Biochemist: What surface does this nanobody cover on its target, a toxin from Cyanophyceae?

Target: MSKEHRNVKLTLQAEEEFLEIYLYGKENWGKERAELFIIALYERFRLLCNNPEIGRKRDEFYPGCRSWIFENYVIFYQIKDTELEIIGVIHGSKDINLSR

Starting binder: QVQLQESGGGLVQAGGSLRLSCAASGTIISLFRAGWYRQAPGKEREFVATIRRSGGTRYADSVKGRFTISRDNAKNTVYLQMNSLKPEDTAVYYCAVVGLLRGDEVVIREYWGQGTQVTVSS

In silico complex, binder last:
Amino acid sequence: MSKEHRNVKLTLQAEEEFLEIYLYGKENWGKERAELFIIALYERFRLLCNNPEIGRKRDEFYPGCRSWIFENYVIFYQIKDTELEIIGVIHGSKDINLSR
Amino acid sequence: QVQLQESGGGLVQAGGSLRLSCAASGTIISLFRAGWYRQAPGKEREFVATIRRSGGTRYADSVKGRFTISRDNAKNTVYLQMNSLKPEDTAVYYCAVVGLLRGDEVVIREYWGQGTQVTVSS
Repeated sequence: MSKEHRNVKLTLQAEEEFLEIYLYGKENWGKERAELFIIALYERFRLLCNNPEIGRKRDEFYPGCRSWIFENYVIFYQIKDTELEIIGVIHGSKDINLSR
Repeated sequence: QVQLQESGGGLVQAGGSLRLSCAASGTIISLFRAGWYRQAPGKEREFVATIRRSGGTRYADSVKGRFTISRDNAKNTVYLQMNSLKPEDTAVYYCAVVGLLRGDEVVIREYWGQGTQVTVSS
């Protein structure tokens, strides 16, 4: 069986941003809607693992960086041998500051 | 069985200080974003302070400059140092943590303490 499967890995920055999205949603839309959104966002990370090269190249941020729009957020990620590394999940209205 | 236990509340005169502690059991506190919240009689629970896993902190405007959140990972404990206390700070103070567990599915884990009373007399 061919093995190009990659695991999702979030950087510390991406994890904090992921949690902030949940907390924002809980405060503004309620826990159930926030949880559904977080599930959908994580599933998008997993779908990107299957076709990681479909994201827009963003080498200006990091060599090999790619981005994908999900709702009002931009997912920034990097393709690695055994993992798809989520570098950031940034609301489209915010300045982009990606740290490693 | 994750449990958060607050302690350090009590009665204090205005201008005084208290240090609240939130001891965690059944988990490792450094895996979480931690925070303090408070609820005064007849009011809704309000945010007080938070500390990110990275160490970044944020405070409600009403307590900025007077309160400090910190974490001691070796003791598995989160603290709230409260200085220059005012009668308006009287409330039940709650510790809460939120974290992400990952695998085939994502799971948000959120835990709350039982609360500790802080009473500031004029």

Structural biologist: A helical face, where the target's F18, Y22, I38 and Y42 lie beside charged E15, E16, E20 and K26. Structures and binding effects alike are computed, not measured, and could be mistaken. Numbering runs sequentially along each chain.

Biochemist: The starting binder is our reference. Its CDR3 residue I108 rests against target Y22 and I38. How does I108->Y affect affinity?

Structural biologist: Predicted affinity increases, and this variant becomes the reference. Tyrosine meets target L19, Y22 and L23, while binder L100 gains target Y22 and I38. The broader ring may cover the helix better in this setting.

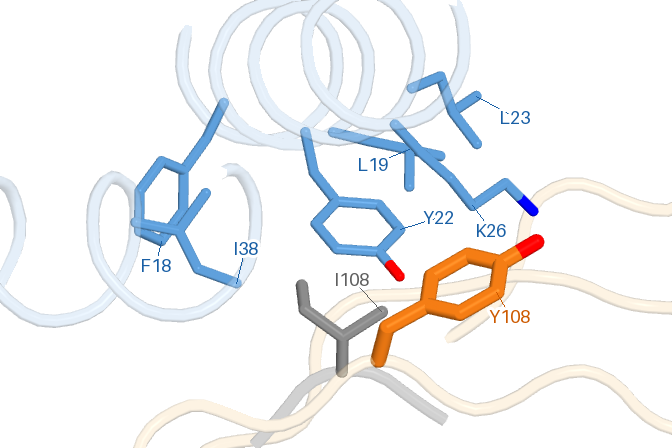
I108->Y near target L19, Y22 and L23, with the old side chain gray, the new orange and target residues blue. The close-ups each come from a single predicted structure, whose polar contacts are dashed; the text counts only contacts that most of the models share.

Biochemist: Binder R33 forms salt bridges with target E16 and E20, R52 pairs with E16, and Y108 covers L19, Y22 and L23. Should R33->P, R52->I and Y108->W enhance or reduce affinity?

Structural biologist: They are expected to reduce it sharply. No reliable pose emerges, though lost charge pairing or a proline-distorted CDR1 could contribute.

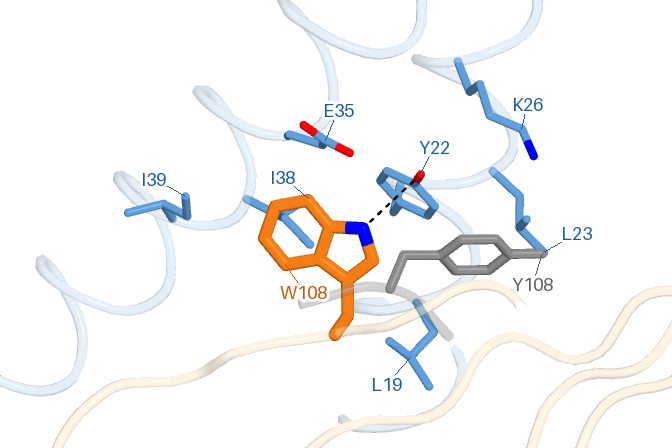
Y108->W near target L19, Y22 and L23.

Biochemist: Binder L100, in CDR3, nestles among target F18, L19, Y22 and I38. Is L100->F likely to make the binder stickier?

Structural biologist: No, it is predicted to be less sticky. Phenylalanine keeps those partners, but binder V106 loses target I38, suggesting crowding.

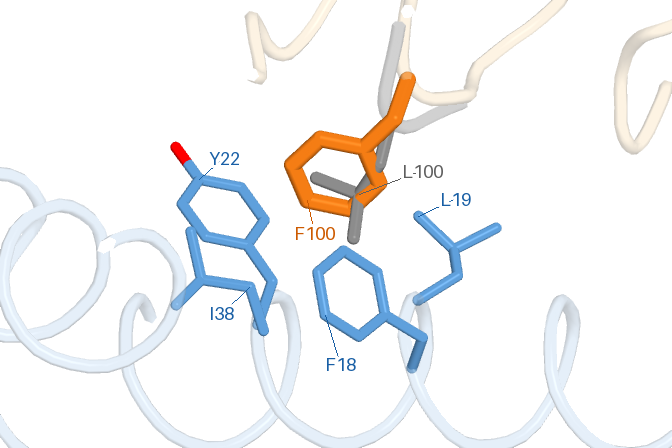
L100->F among target F18, L19, Y22 and I38.

Biochemist: Binder R102, in CDR3, pairs with target E15 and leans on Y42. Any benefit from R102->N, plus Y108->F at the contact with target Y22?

Structural biologist: None; they are a large predicted liability. The pose is too uncertain to show why.

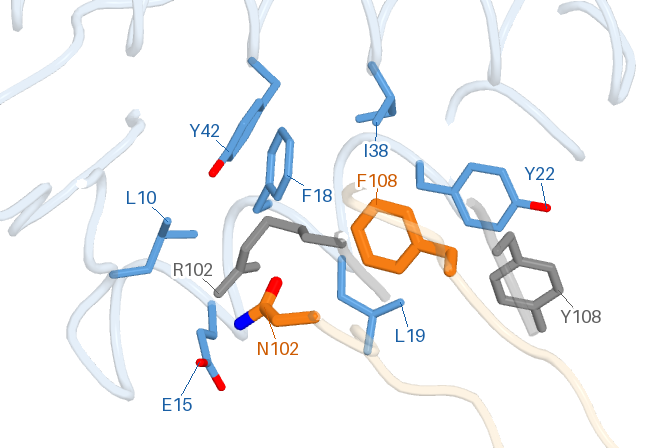
R102->N and Y108->F near target E15, Y22 and Y42.

Biochemist: Binder V106, also in CDR3, touches target F18, I38 and Y42. Does V106->L improve on the reference?

Structural biologist: No, modelled binding declines. Leucine keeps F18 and I38 but loses Y42, so the longer side chain may fit this version of the loop poorly.

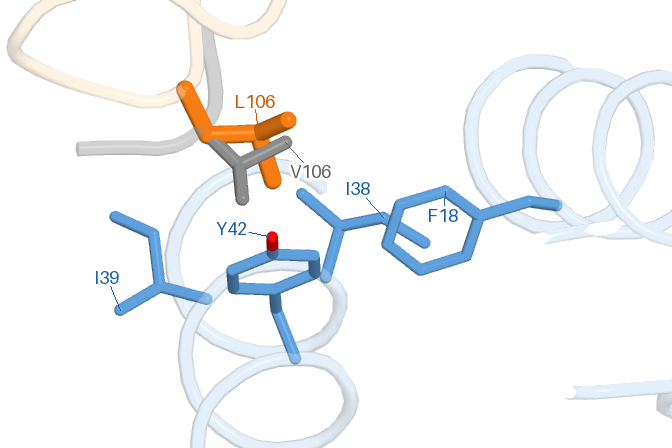
V106->L near target F18, I38, I39 and Y42.

Biochemist: Back to binder R102, by target E15 and Y42, and Y108, by L19, Y22 and L23. True or false: R102->Y with Y108->Q would favor binding.

Structural biologist: False; they are predicted to disfavor it strongly, with no dependable pose. Giving up both a salt bridge and the ring at 108 may be costly.

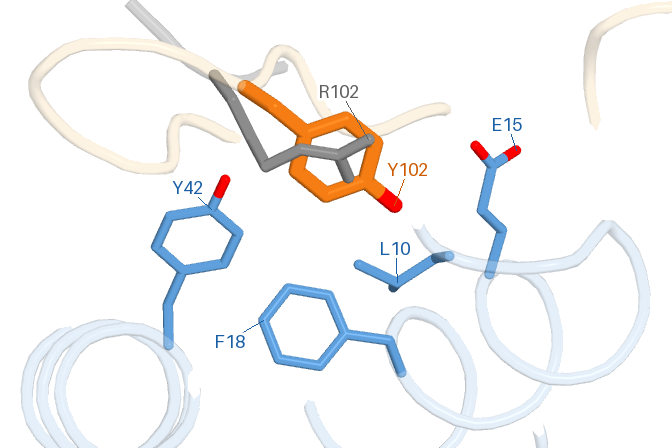
R102->Y near target E15, F18 and Y42.

Biochemist: Binder L100 and Y108 share target L19 and Y22, while E110 pairs with target K26. What is the effect of L100->I, Y108->F and E110->Y?

Structural biologist: Computed affinity drops steeply. The binder cannot be placed reliably, so altered packing and the missing charge are only possible explanations.

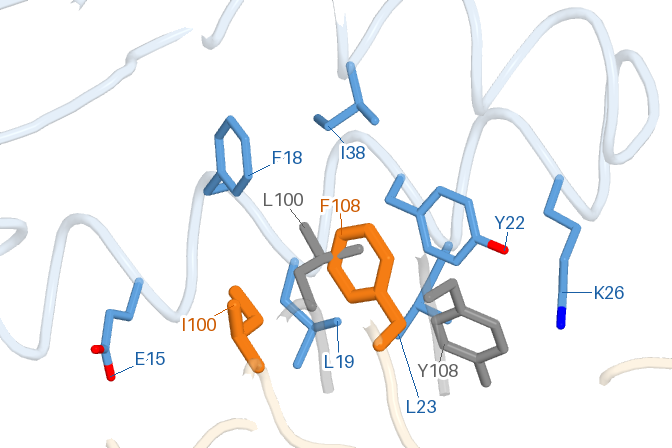
L100->I and Y108->F near target F18, L19 and Y22.

Biochemist: In the binder's CDR3, V98 grazes target L19 and E105 grazes target I39. Are V98->H and E105->Q enhancing or reducing?

Structural biologist: They are expected to be neither, so the reference stays. Glutamine settles against I39, while histidine still only brushes L19. Neither contact seems to matter much here.

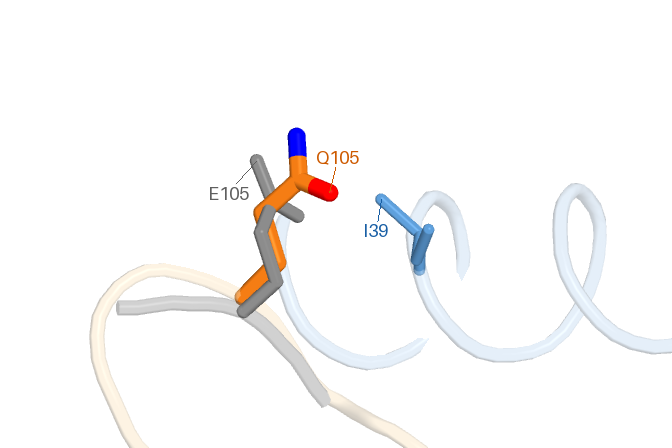
E105->Q beside target I39.

Biochemist: Binder R52, in CDR2, pairs with target E16, and L100 and Y108 cover target L19 and Y22. Would R52->L, L100->F and Y108->I make it stickier?

Structural biologist: No, the prediction is less sticky. L52 touches E16 without a salt bridge, F100 shifts toward target L10 and E15, and I108 meets Y22 and I38. The lost charge or the bulk at 100 could be responsible.

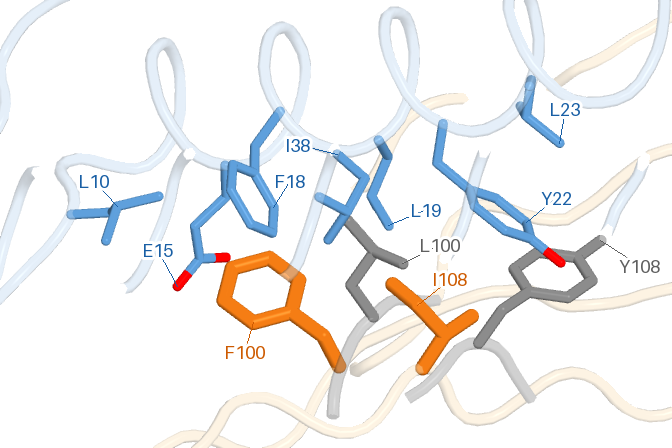
L100->F and Y108->I near target L10, F18, Y22 and I38.

Biochemist: Any benefit from Y108->M alone, replacing the ring on target L19, Y22 and L23?

Structural biologist: None. It is a major predicted liability, leaving no trustworthy pose. Flexible methionine may not brace the loop as a ring or a branched side chain does.

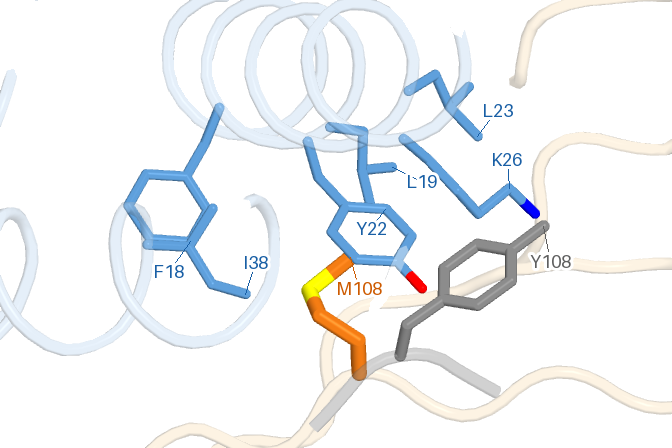
Y108->M near target L19, Y22 and L23.

Biochemist: Binder S54, in CDR2, touches target L12, L100 sits in the hydrophobic patch, and E105 skims target I39. Do S54->L, L100->M and E105->D improve binding?

Structural biologist: No, predicted binding declines. L54 adds target E16, but M100 keeps only F18, D105 has no stable partner, and salt bridges to E15 and E16 disappear. Those losses plausibly outweigh the gains.

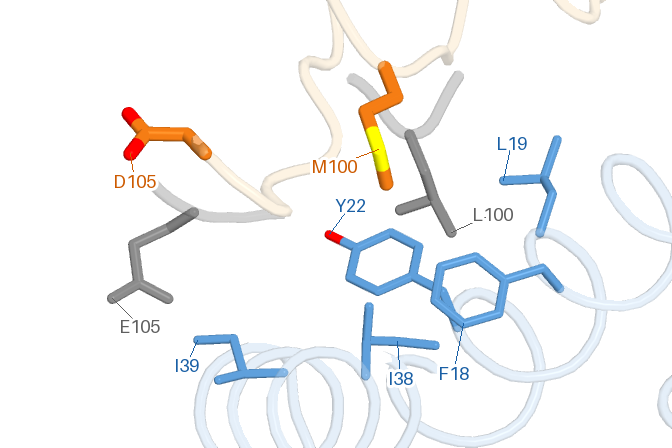
L100->M and E105->D near target F18, Y22 and I39.

Biochemist: Binder R52 pairs with target E16, G99 brushes L19, and Y108 covers L19, Y22 and L23. True or false: R52->K, G99->S and Y108->I would favor binding.

Structural biologist: True, by prediction, and all three enter the reference. K52 rests on target E16, S99 makes no lasting contact, and I108 meets Y22 and E35. Binder L101 gains target L10 and F18 as R102 releases E15 and Y42. CDR3 may have resettled, but no single change can take the credit.

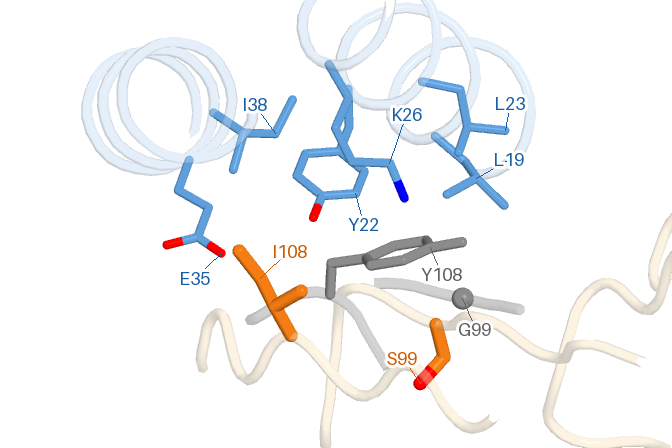
Y108->I and G99->S near target L19, Y22 and E35.

Biochemist: Binder R33, in CDR1, now pairs with target E16 and E20 and lies against L19 and L23. What does R33->Q do to affinity?

Structural biologist: Modelled affinity rises, making this the reference. Glutamine keeps L19 and hydrogen-bonds to E20. Binder K52 gains target E20, S54 bonds with E16, and framework F47 reaches E27. The shorter side chain may let its neighbours approach, repaying the lost salt bridges.

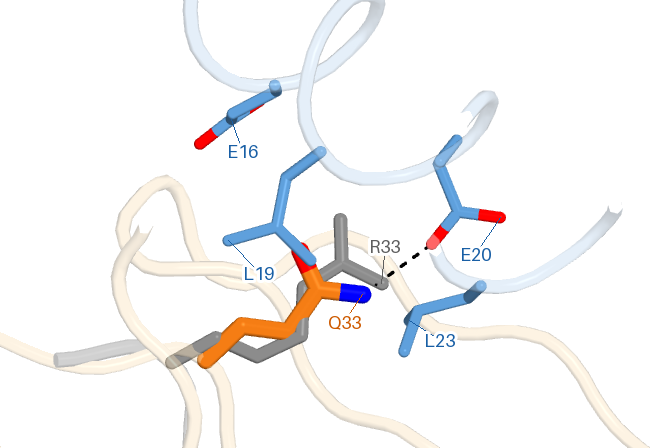
R33->Q near target E16, L19 and E20.

Biochemist: Binder I28 has no stable partner, Q33 holds target L19 and E20, and R58 pairs with E20. Should I28->D, Q33->G and R58->K enhance or reduce affinity?

Structural biologist: They are expected to reduce it. Glycine scarcely reaches L19, and neither D28 nor K58 engages the target. Binder K52 gains a salt bridge to E20, apparently too little compensation.

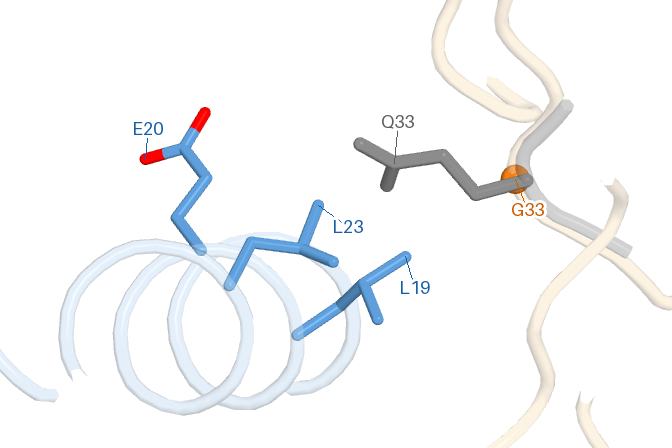
Q33->G near target L19, E20 and L23.

Biochemist: Binder K52 lies on target E16 and E20, S54 hydrogen-bonds to E16, and S99 skims L19. Is it stickier with K52->G, S54->Q and S99->T?

Structural biologist: No, it is predicted to be far less sticky. The pose shifts, and none of the new residues holds a contact. CDR2's grip on the acidic patch probably helps position the binder.

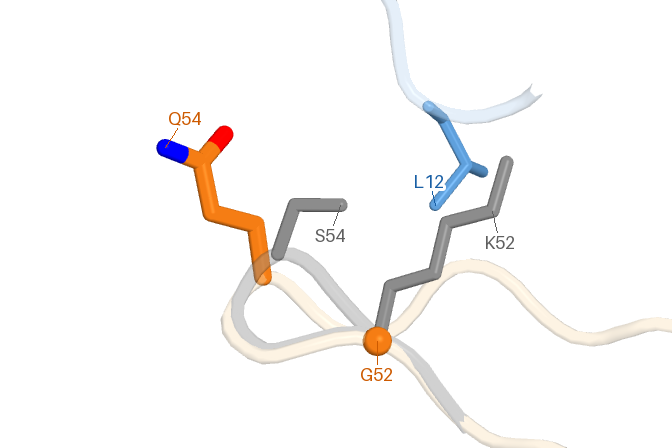
K52->G and S54->Q near target L12, with the old binder laid onto the new pose.

Biochemist: Binder R102 now lacks a steady partner, and V106 touches only target Y42. Any benefit from R102->I with V106->L?

Structural biologist: Yes, a predicted benefit, and both join the reference. L106 spans target F18, I38, I39 and Y42, binder D104 gains the strand residues V8 and K9, and I102 has no lasting contact. Leucine at 106 hurt earlier, so its value seems to depend on the surrounding loop.

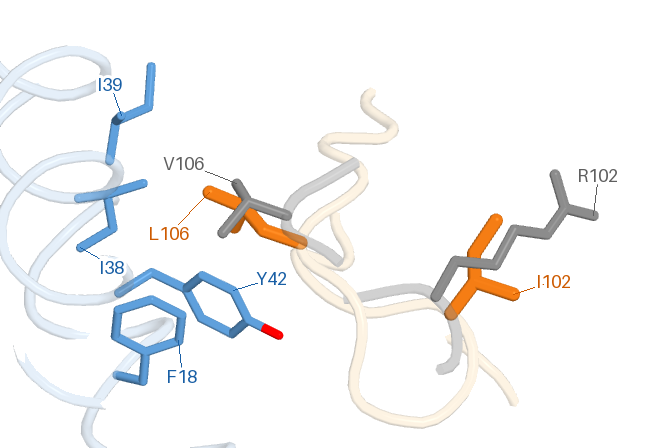
V106->L and R102->I with target F18, I38, I39 and Y42.

Biochemist: Binder S54 bonds to target E16, L100 contacts F18, L19, Y22 and I38, and I108 touches E35. Do S54->D, L100->N and I108->V improve on the reference?

Structural biologist: No, computed binding falls greatly, with no credible pose. Aspartate could repel E16, and polar asparagine probably suits the hydrophobic patch poorly.

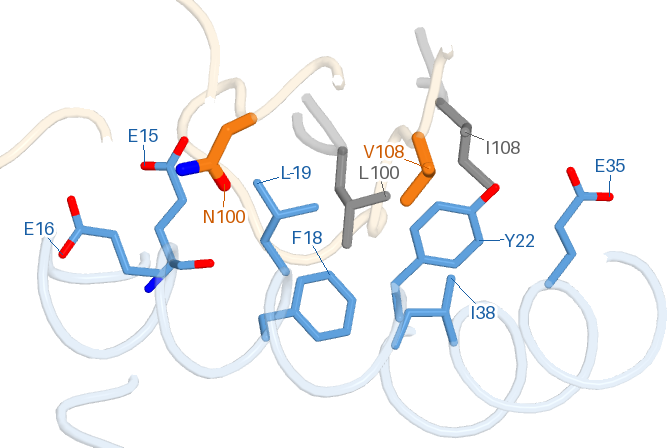
L100->N and I108->V near target F18, Y22 and E35, with the variant laid onto the earlier design's pose.

Biochemist: Binder L106 sits among target F18, I38, I39 and Y42. True or false: L106->R would favor binding.

Structural biologist: False; it is predicted to disfavor binding. Arginine finds no stable partner, and binder L100 loses target L19 and Y22. This nonpolar site probably cannot accommodate the charge.

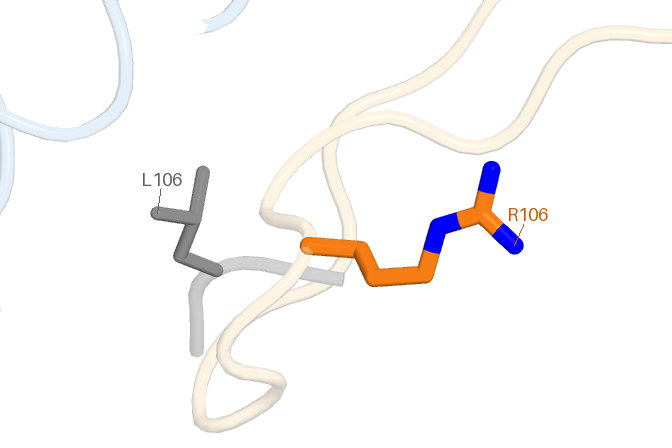
L106->R, with the old binder laid onto the new pose and no target residue close enough to draw.

Biochemist: Which design is best overall?

Structural biologist: The current reference, predicted to bind far better than the start and with a confidently modelled interface. It carries R33->Q, R52->K, G99->S, R102->I and V106->L, with 108 back to isoleucine.

Final binder: QVQLQESGGGLVQAGGSLRLSCAASGTIISLFQAGWYRQAPGKEREFVATIKRSGGTRYADSVKGRFTISRDNAKNTVYLQMNSLKPEDTAVYYCAVVSLLIGDELVIREYWGQGTQVTVSS

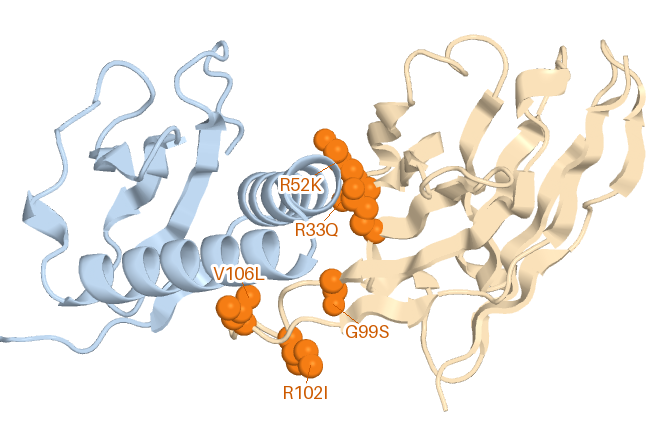
The final complex, with the target pale blue, the binder pale orange and side chains that differ from the start as orange spheres.

Biochemist: So what does this target want from a binder?

Structural biologist: The predictions favor aliphatic CDR3 side chains on the hydrophobic face: binder L100 on target F18, L19, Y22 and I38, L101 on L10 and Y42, and, in the final loop, L106 on F18, I38, I39 and Y42. Binder position 108 takes tyrosine or isoleucine, depending on its neighbours.

On the acidic patch, they favor hydrogen-bonding and positive side chains: binder Q33 at target E20, K52 and S54 at E16, R53 at E15, and R58 at E20 and E27. Binder E110 complements target K26. More charge is not always better, as glutamine outdoes arginine at 33.

They argue against phenylalanine at 100, arginine at 106 and methionine at 108. Glycine at 33 or 52 and asparagine at 100 also look risky, though each appears only alongside other changes.